The target is an aminomethyltransferase C-terminal domain-containing protein from Gammaproteobacteria.

Target sequence: MARKQTRKLVGFKLDAKSARPLEGHIVLSSSTQADCAITGNVTSCEYSSTLGANIGMAFVGIEQHDVGTKFPIRVDHGEVVMAEVVNLPFYDADNARQEVL

Starting antibody Fv, with each chain numbered sequentially: VH: QVQLKQSGPGLVQPSQSLSITCTVSGFSLTKYIVHWVRQSPGKGLEWLGLIVSRGQTEYSPAFISRLSISEDNSKSQVFFKMNSLQADDTAIYFCARSNHRINALVMDYWGQGTSVTVSS VL: DIVMTQSQKFMSTTVGDRVSITCKASQNINNYLAWYQQKPGQSPKLLIYSASNRATGVPDRFTGSGSGTDFTLTISNMQSEDLADYFCQQAYSGSNPTFGGGTKLEIK

Modelled complex:
């Protein structure tokens, strides 16, 4: 492929009850389409006890990078979990503070 | 102590390539993001790109056609290469670290800079 | 790209004064703003992140404030070592980092 930026590094959060992504788990273009594309990968993820959520970073596709966009991650055993793009450190308006891990 | 030390040429002829090595100490390249930023009188500070674990990169759209960032983790080195330099590429080039625990785009430690002049 | 504007390129001041440097973003960036200090011949040094958090070792006379689009770096009790260029930078996830044009503090 010609050298064009097709992916962007973003922060993400996902529910603590979801299976936790690991570095290398892939980002998909769709959670439901059989022929969906690989659009990125997780670079880090860990649990935040302050937020009660898993937070991490991932490369995502250009169409997936806006804050608030939800995107699917394929984790172990073919399971797909849904993450949401956030700024890191995560801004929690209800708590008016930022987590620094 | 966290340090980023830069080496590379200070004078480059037009159409040639610029290569700068950023040698880091006090932190692991596998856990931190390294950015490249340049500073010129006409355009101020400009972000050029980043490299993150396992050599994954993101480049500014303005520079992606001629910029390559790579690393050798065993030597704690990040390599910057930019092709086809012209006079308006004259600037001070910096490598800088960020930590996603603070913010992935906030650069908490900077190299000393490499002053690059593109002669006519 | 998000445009960061520092409308004052130069500010004259004296030791002991209170100085405020402003920065405006072209769109809402919440509190994802950093301030850097750069002395002549040196690289930038991080002062403030997340609009108001001081980086390690930064004196408490440096205060960051603002959110959304309008941000201020305030230096109380100005010292001679504070004479430098000051840059704001947006750090909003999903966009390329962009910097303000800088504000140079000078002695009267």
């Amino acid at each position: 492929m010609a050298r064009k930026q097709t992916r962007k590094l973003v922060g993400f959060k996902l529910d603590a009850k979801s299976a936790r992504p690991l570095e290398g788990h892939i980002v998909l273009s769709s959670s439901t389409q059989a022929d969906c594309a690989i659009t990125g990968n997780v670079t880090s993820c860990e649990y935040s006890s302050t937020l009660g959520a898993n937070i991490g970073m991932a490369f995502v596709g250009i169409e997936q990078h806006d804050v608030g966009t939800k995107f699917p991650i394929r984790v172990d055993h073919g399971e797909v979990v849904m993450a949401e793009v956030v700024n890191l450190p995560f801004y929690d308006a209800d708590n008016a503070r930022q987590e620094v891990l | 102590q966290v340090q980023l030390k830069q080496s590379g040429p200070g004078l480059v002829q037009p159409s040639q390539s610029l290569s700068i090595t950023c040698t880091v100490s006090g932190f692991s390249l596998t856990k931190y993001i390294v950015h490249w930023v340049r500073q010129s009188p006409g355009k101020g500070l400009e972000w050029l790109g980043l490299i993150v674990s396992r050599g994954q990169t993101e480049y500014s759209p303005a520079f992606i056609s001629r910029l390559s960032i790579s690393e050798d983790n065993s030597k704690s080195q990040v390599f910057f290469k930019m092709n086809s330099l012209q006079a308006d590429d004259t600037a001070i080039y910096f490598c800088a670290r960020s930590n996603h625990r603070i913010n992935a785009l906030v650069m908490d430690y900077w190299g000393q800079g490499t002053s690059v002049t593109v002669s006519s | 790209d998000i445009v960061m504007t520092q409308s004052q390129k130069f500010m004259s001041t004296t030791v002991g004064d209170r100085v405020s440097i402003t920065c405006k973003a072209s769109q809402n960036i919440n509190n994802y703003l950093a301030w850097y200090q750069q002395k002549p011949g040196q690289s930038p040094k991080l002062l403030i992140y997340s609009a108001s958090n001081r980086a390690t070792g930064v004196p408490d006379r440096f205060t960051g404030s603002g959110s959304g689009t309008d941000f201020t770096l305030t230096i109380s009790n100005m010292q001679s070592e504070d004479l430098a260029d000051y840059f704001c930078q947006q750090a909003y996830s999903g966009s390329n980092p962009t910097f303000g044009g800088g504000t140079k503090l000078e002695i009267k």

Every structure and binding outcome here is predicted, and none has been measured.

Problem: Heavy N99, in CDR-H3, has no steady target contact. Is heavy N99Q an upgrade over the starting design?

Solution: Yes, it is a predicted upgrade, and it is kept. The glutamine hydrogen-bonds to target N95, probably thanks to its longer reach. The pose shifts, and heavy H100 gains a hydrogen bond to target T43.

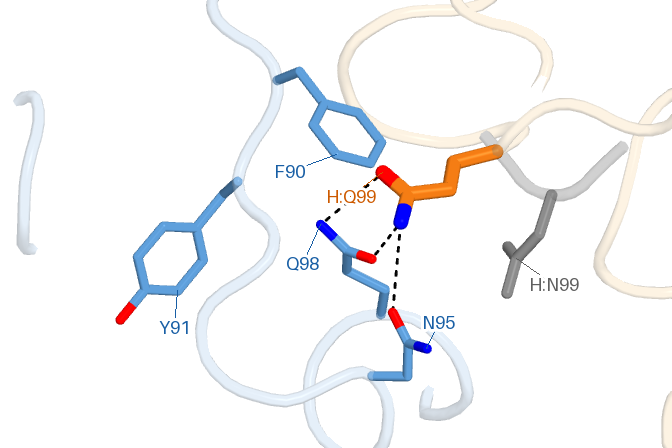
Heavy N99Q, with the old side chain gray, the new one orange, and target F90, Y91, N95 and Q98 blue. In every panel, a dashed line is a polar contact in that particular model; the text goes by what most predictions agree on, which may be fewer bonds.

Problem: Heavy R54 forms a salt bridge with target E23, while light S50 has no steady contact. Does heavy R54N with light S50G bind more poorly than the best design so far, as my colleague thinks?

Solution: No, predicted binding is comparable, and neither edit is kept. The salt bridge disappears, and light G50 only grazes target F90. The bridge may be dispensable, or gains elsewhere may offset it.

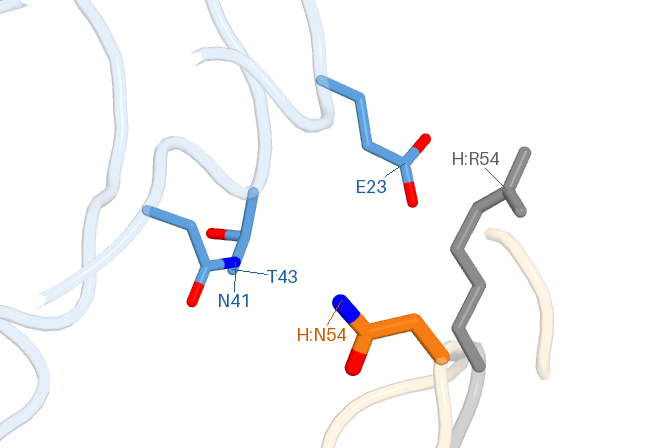
Heavy R54N with target E23, N41 and T43.

Problem: Heavy I33 brushes target L9, and light Y49 brushes target D92. Would heavy I33N with light Y49W make binding weaker or stronger?

Solution: Far weaker, by prediction. No reliable pose emerges, so contacts cannot explain the loss or assign it to either edit.

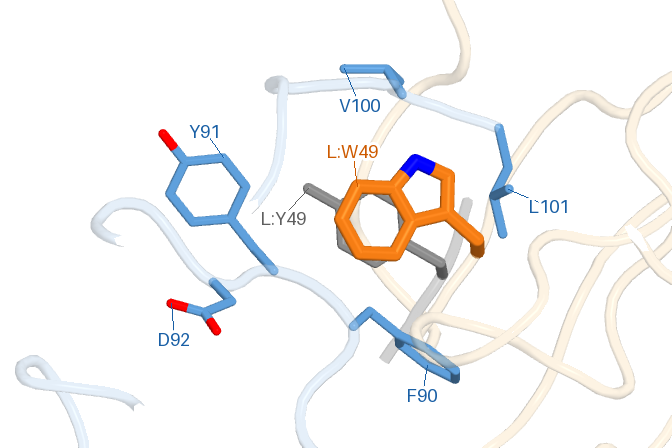
Light Y49W with target F90, Y91 and D92.

Problem: Heavy N103 hydrogen-bonds to the backbone of target L88 and rests against target F90. Up, down or flat: how does heavy N103G affect binding?

Solution: Flat in the prediction, so the edit is dropped. Glycine only skims target L88 and P89, and the shifted pose trades some contacts for others. The asparagine appears replaceable.

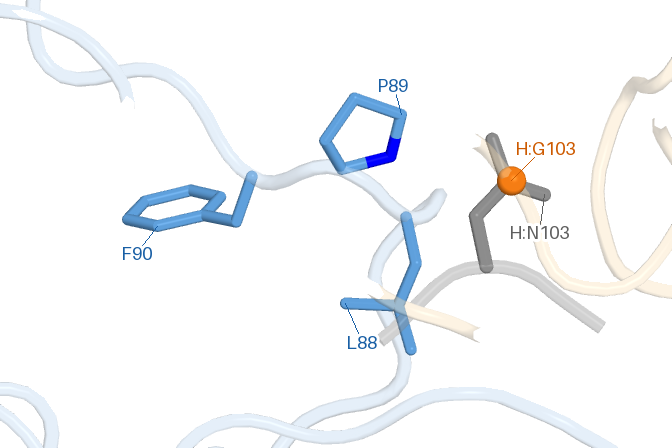
Heavy N103G with target L88, P89 and F90.

Problem: Heavy E58 forms a salt bridge with target K8 and contacts target Q5 and L9. Heavy I102 lies against target I55 and L88. Would heavy E58Q/I102P lose grip?

Solution: No, its predicted grip tightens, and both edits carry forward. Glutamine gives up the salt bridge but keeps the hydrogen bond to target L9's backbone. In a shifted pose, proline adds target G11, G56 and M57. Its ring may hold CDR-H3 in a fitting shape, though neither edit is tested alone.

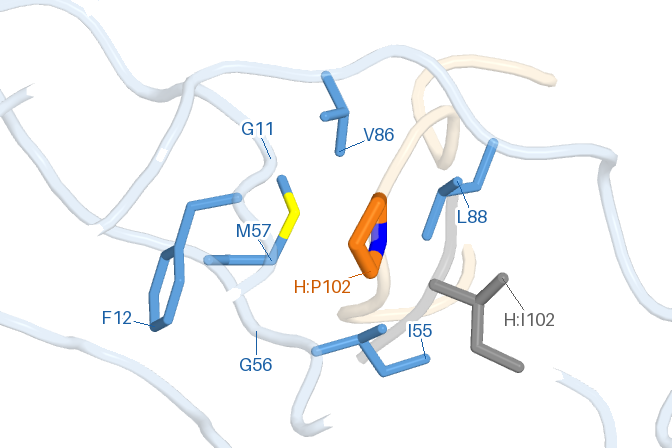
Heavy I102P with target G11, I55, G56, M57 and L88.

Problem: Heavy H100 hydrogen-bonds to target T43 and S44 and touches target M57. Heavy L105 has no steady contact. Is heavy H100F/L105F an upgrade over the best design so far?

Solution: No, it is a predicted downgrade. Heavy F100 retains only target M57, and heavy F105 hardly reaches target L9. Phenylalanine's side chain cannot hydrogen-bond, which may matter beside threonine and serine.

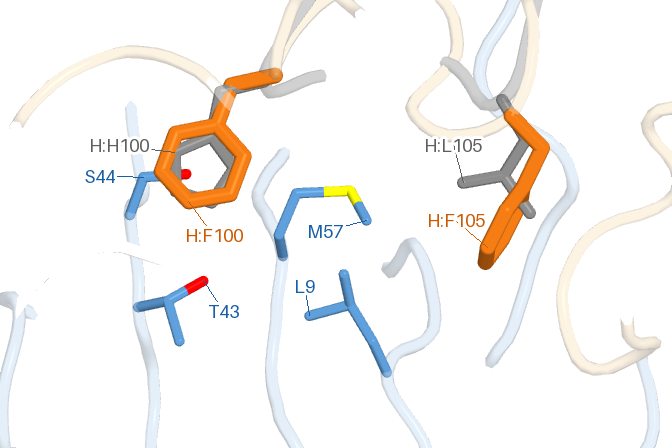
Heavy H100F/L105F with target L9, T43, S44 and M57.

Problem: Heavy H100 contacts target T43, S44 and M57, and light G94's backbone hydrogen-bonds to target K8. My colleague thinks heavy H100F with light G94T binds more poorly. Is that true?

Solution: Yes, predicted binding is far poorer. Heavy F100 meets target T43 and S44 without hydrogen bonds, and light T94 has no steady contact. Either loss could contribute.

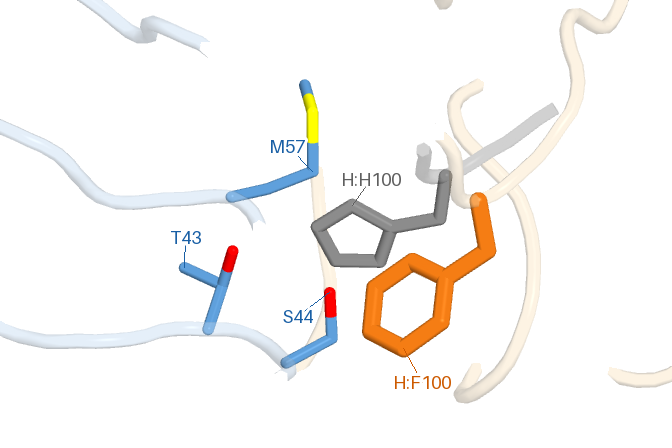
Heavy H100F with target T43, S44 and M57.

Problem: Heavy T57, in CDR-H2, hydrogen-bonds through its backbone to target Q5. Would heavy T57K make binding weaker or stronger?

Solution: Weaker, as modelled. That bond survives, although heavy Q99, V106 and Y109 lose contacts. Nothing at the edited position explains the decline.

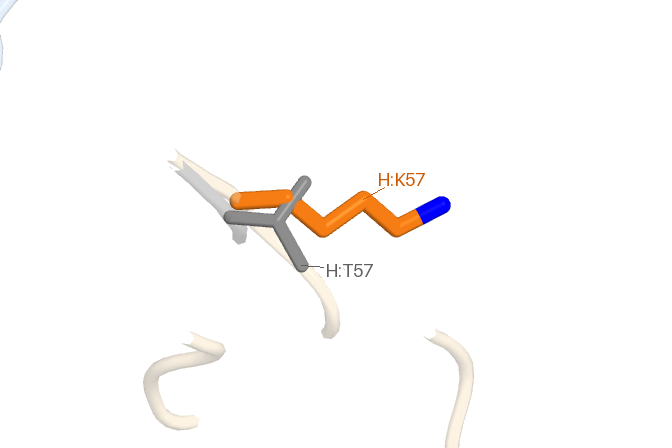
Heavy T57K, with no target residue near enough to draw.

Problem: Heavy N103 touches target L88 and hydrogen-bonds to its backbone. Light G94, in CDR-L3, hydrogen-bonds to target K8. Up, down or flat: how does heavy N103V with light G94P affect binding?

Solution: Up, by prediction, and both edits are kept. Valine lies along target L88, P89, F90 and Y91, proline meets target V67, and heavy A104's backbone gains hydrogen bonds to target N87 and L88. Nonpolar side chains probably suit these hydrophobic patches, but the credit belongs to the pair.

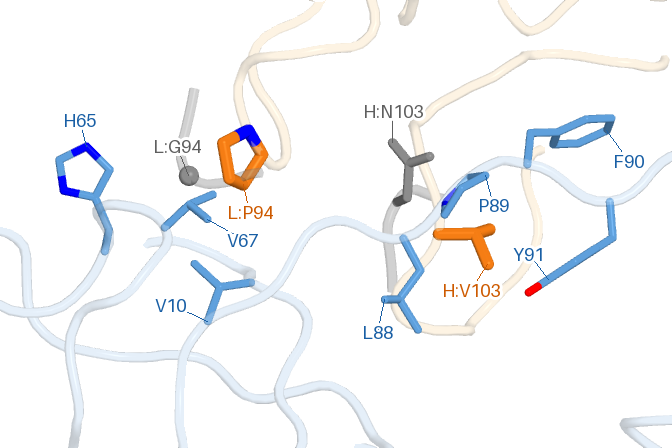
Heavy N103V and light G94P with target V67, L88, P89, F90 and Y91.

Problem: Heavy R101 forms a salt bridge with target E46 and touches target L101. Would heavy R101L lose grip?

Solution: Yes, its predicted grip loosens greatly. The pose shifts, leaving leucine against target E46, I55 and G56. Nonpolar contact apparently cannot replace the charge pair.

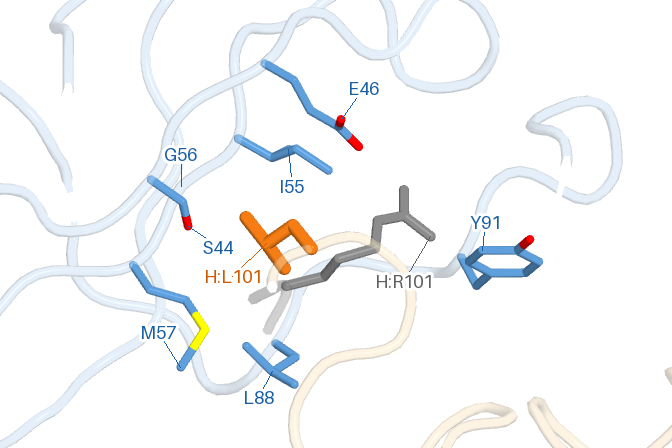
Heavy R101L with target E46, I55 and G56.

Problem: Heavy A104's backbone hydrogen-bonds to target N87 and L88. Light Y32 rests on both and hydrogen-bonds to target N87's backbone. Is heavy A104D with light Y32E an upgrade?

Solution: No, it is a computed downgrade. Aspartate makes no steady contact, and glutamate merely lies against target N87. Two acids seem ill suited to this uncharged stretch, though their effects are not separated.

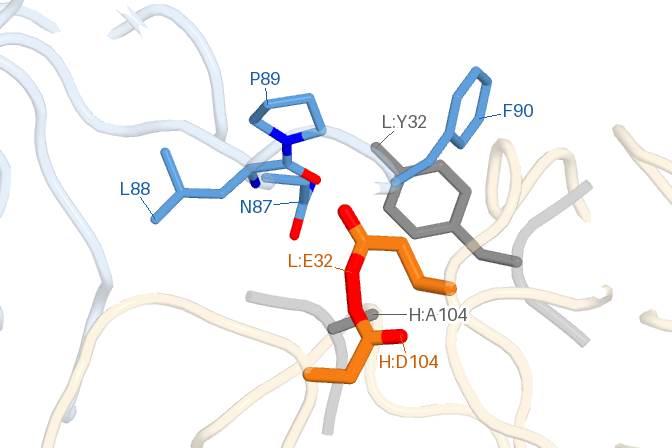
Heavy A104D and light Y32E with target N87, L88, P89 and F90.

Problem: Heavy L50, in CDR-H2, sits against target L9. Does heavy L50V bind more poorly than the best design so far, as my colleague thinks?

Solution: Yes, it is predicted to bind far more poorly. Valine scarcely reaches target L9, and heavy I33 loses target M57. The shorter side chain probably leaves a gap in this hydrophobic cluster.

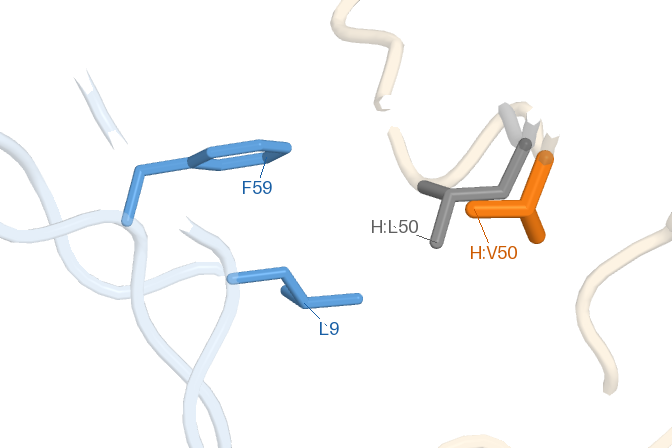
Heavy L50V with target L9 and F59.

Problem: Heavy I33 contacts target L9 and M57, and heavy Y59's backbone hydrogen-bonds to target Q5. Would heavy I33V/Y59F make binding weaker or stronger?

Solution: Much weaker, by prediction. Heavy F59 keeps the backbone bond, but heavy V33 loses both contacts as the pose shifts. Trimming the isoleucine is the likelier cause, though it is not isolated.

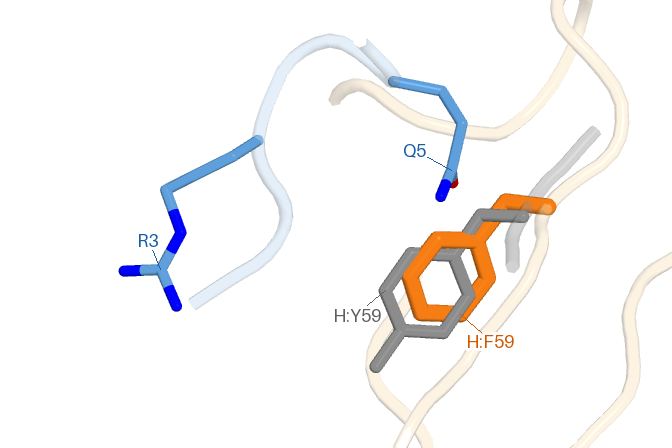
Heavy Y59F with target R3 and Q5.

Problem: Light Y49, in the framework, lies against target F90 and D92. Up, down or flat: how does light Y49F affect binding?

Solution: Down, as computed. The ring stays on target F90 but loses target D92, suggesting that the tyrosine hydroxyl suits that acidic neighbor.

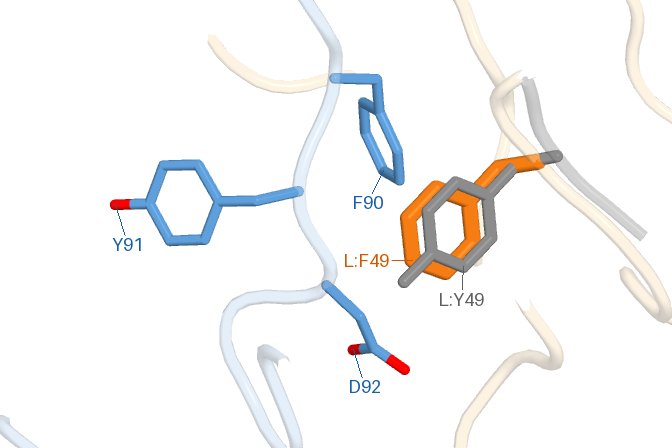
Light Y49F with target F90, Y91 and D92.

Problem: Heavy R101 pairs with target E46 and touches target L101. If heavy R101S were made, would it lose grip?

Solution: Yes, its modelled grip loosens sharply. Serine only grazes target M57. Polarity alone seems insufficient without arginine's length and charge.

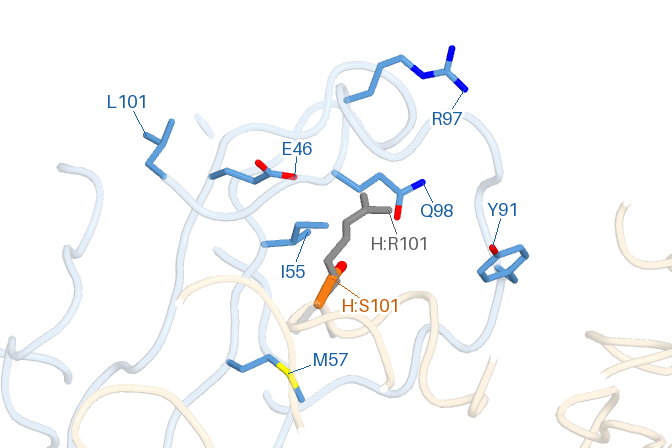
Heavy R101S with target E46, M57 and L101.

Problem: Heavy H100 hydrogen-bonds to target T43 and also touches target S44 and M57. Is heavy H100L an upgrade?

Solution: No, it is a large predicted downgrade. The pose shifts, and leucine only brushes those three residues. Together with the phenylalanine designs, this suggests that the site favors histidine's polar ring.

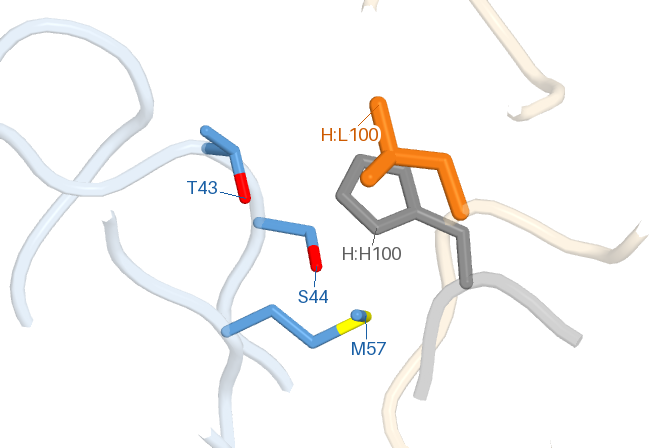
Heavy H100L with target T43, S44 and M57.

Problem: Heavy I33 contacts target L9 and M57, while heavy T57 now only skims target Q5 and F59. My colleague expects heavy I33V/T57L to bind more poorly. Do you agree?

Solution: Yes, predicted binding is much poorer. Heavy L57's backbone hydrogen-bonds to target Q5, but heavy V33 again loses its contacts. The repetition casts suspicion on the valine, although replacing heavy T57 has also hurt before.

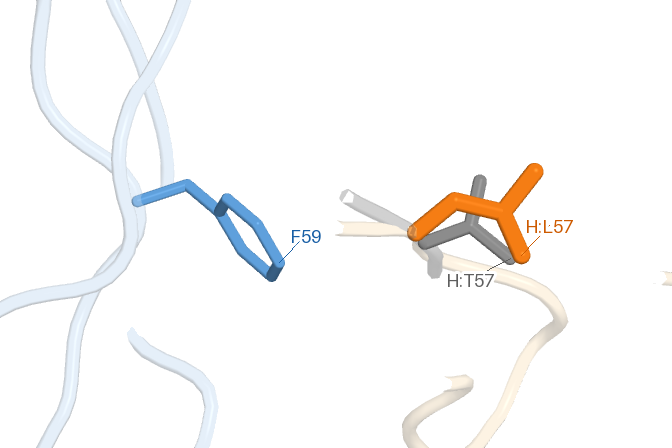
Heavy T57L with target F59.

Problem: Heavy R101 pairs with target E46, and light T56 hydrogen-bonds to target D92 through both backbone and side chain. Would heavy R101M with light T56K lose grip?

Solution: Yes, its predicted grip loosens greatly. Methionine touches target E46, F90 and Q98 without a salt bridge, and lysine finds no steady partner. Losing the charge pair fits the other heavy R101 edits, but the lost bonds to target D92 may also matter.

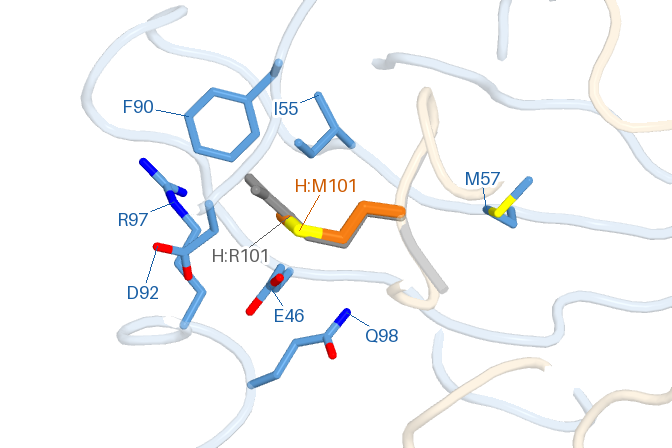
Heavy R101M with target E46, F90 and Q98.

The best design overall combines heavy E58Q/N99Q/I102P/N103V with light G94P. It is predicted to bind far better than the start, and its interface is modelled with confidence.

Final sequence: VH: QVQLKQSGPGLVQPSQSLSITCTVSGFSLTKYIVHWVRQSPGKGLEWLGLIVSRGQTQYSPAFISRLSISEDNSKSQVFFKMNSLQADDTAIYFCARSQHRPVALVMDYWGQGTSVTVSS VL: DIVMTQSQKFMSTTVGDRVSITCKASQNINNYLAWYQQKPGQSPKLLIYSASNRATGVPDRFTGSGSGTDFTLTISNMQSEDLADYFCQQAYSPSNPTFGGGTKLEIK

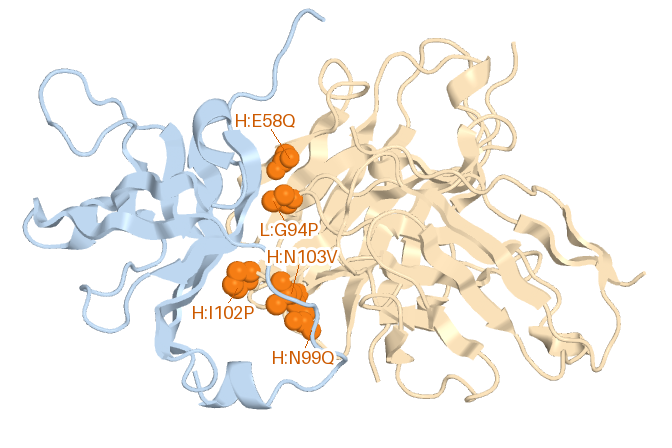
The final complex, with the target pale blue, the binder pale orange and the changed side chains as orange spheres.

The predictions favor a CDR-H3 that matches each patch it meets. That means glutamine at heavy 99 to reach target F90 and Y91, histidine at heavy 100 to hydrogen-bond to target T43, and arginine at heavy 101 to pair with target E46. Compact nonpolar residues also appear to fit, although each arrives with a second edit: heavy P102 by target I55 and G56, heavy V103 along target L88 to Y91, and light P94 on target V67.

Around target L9, the predictions favor the full reach of heavy L50 and probably heavy I33. They also favor tyrosine at light 49 and, less certainly, light Y32 and T56 along target N87 to D92. They argue against uncharged replacements for heavy R101, nonpolar replacements for heavy H100, shorter side chains near target L9, replacing heavy T57, and adding acids beside target N87 and L88.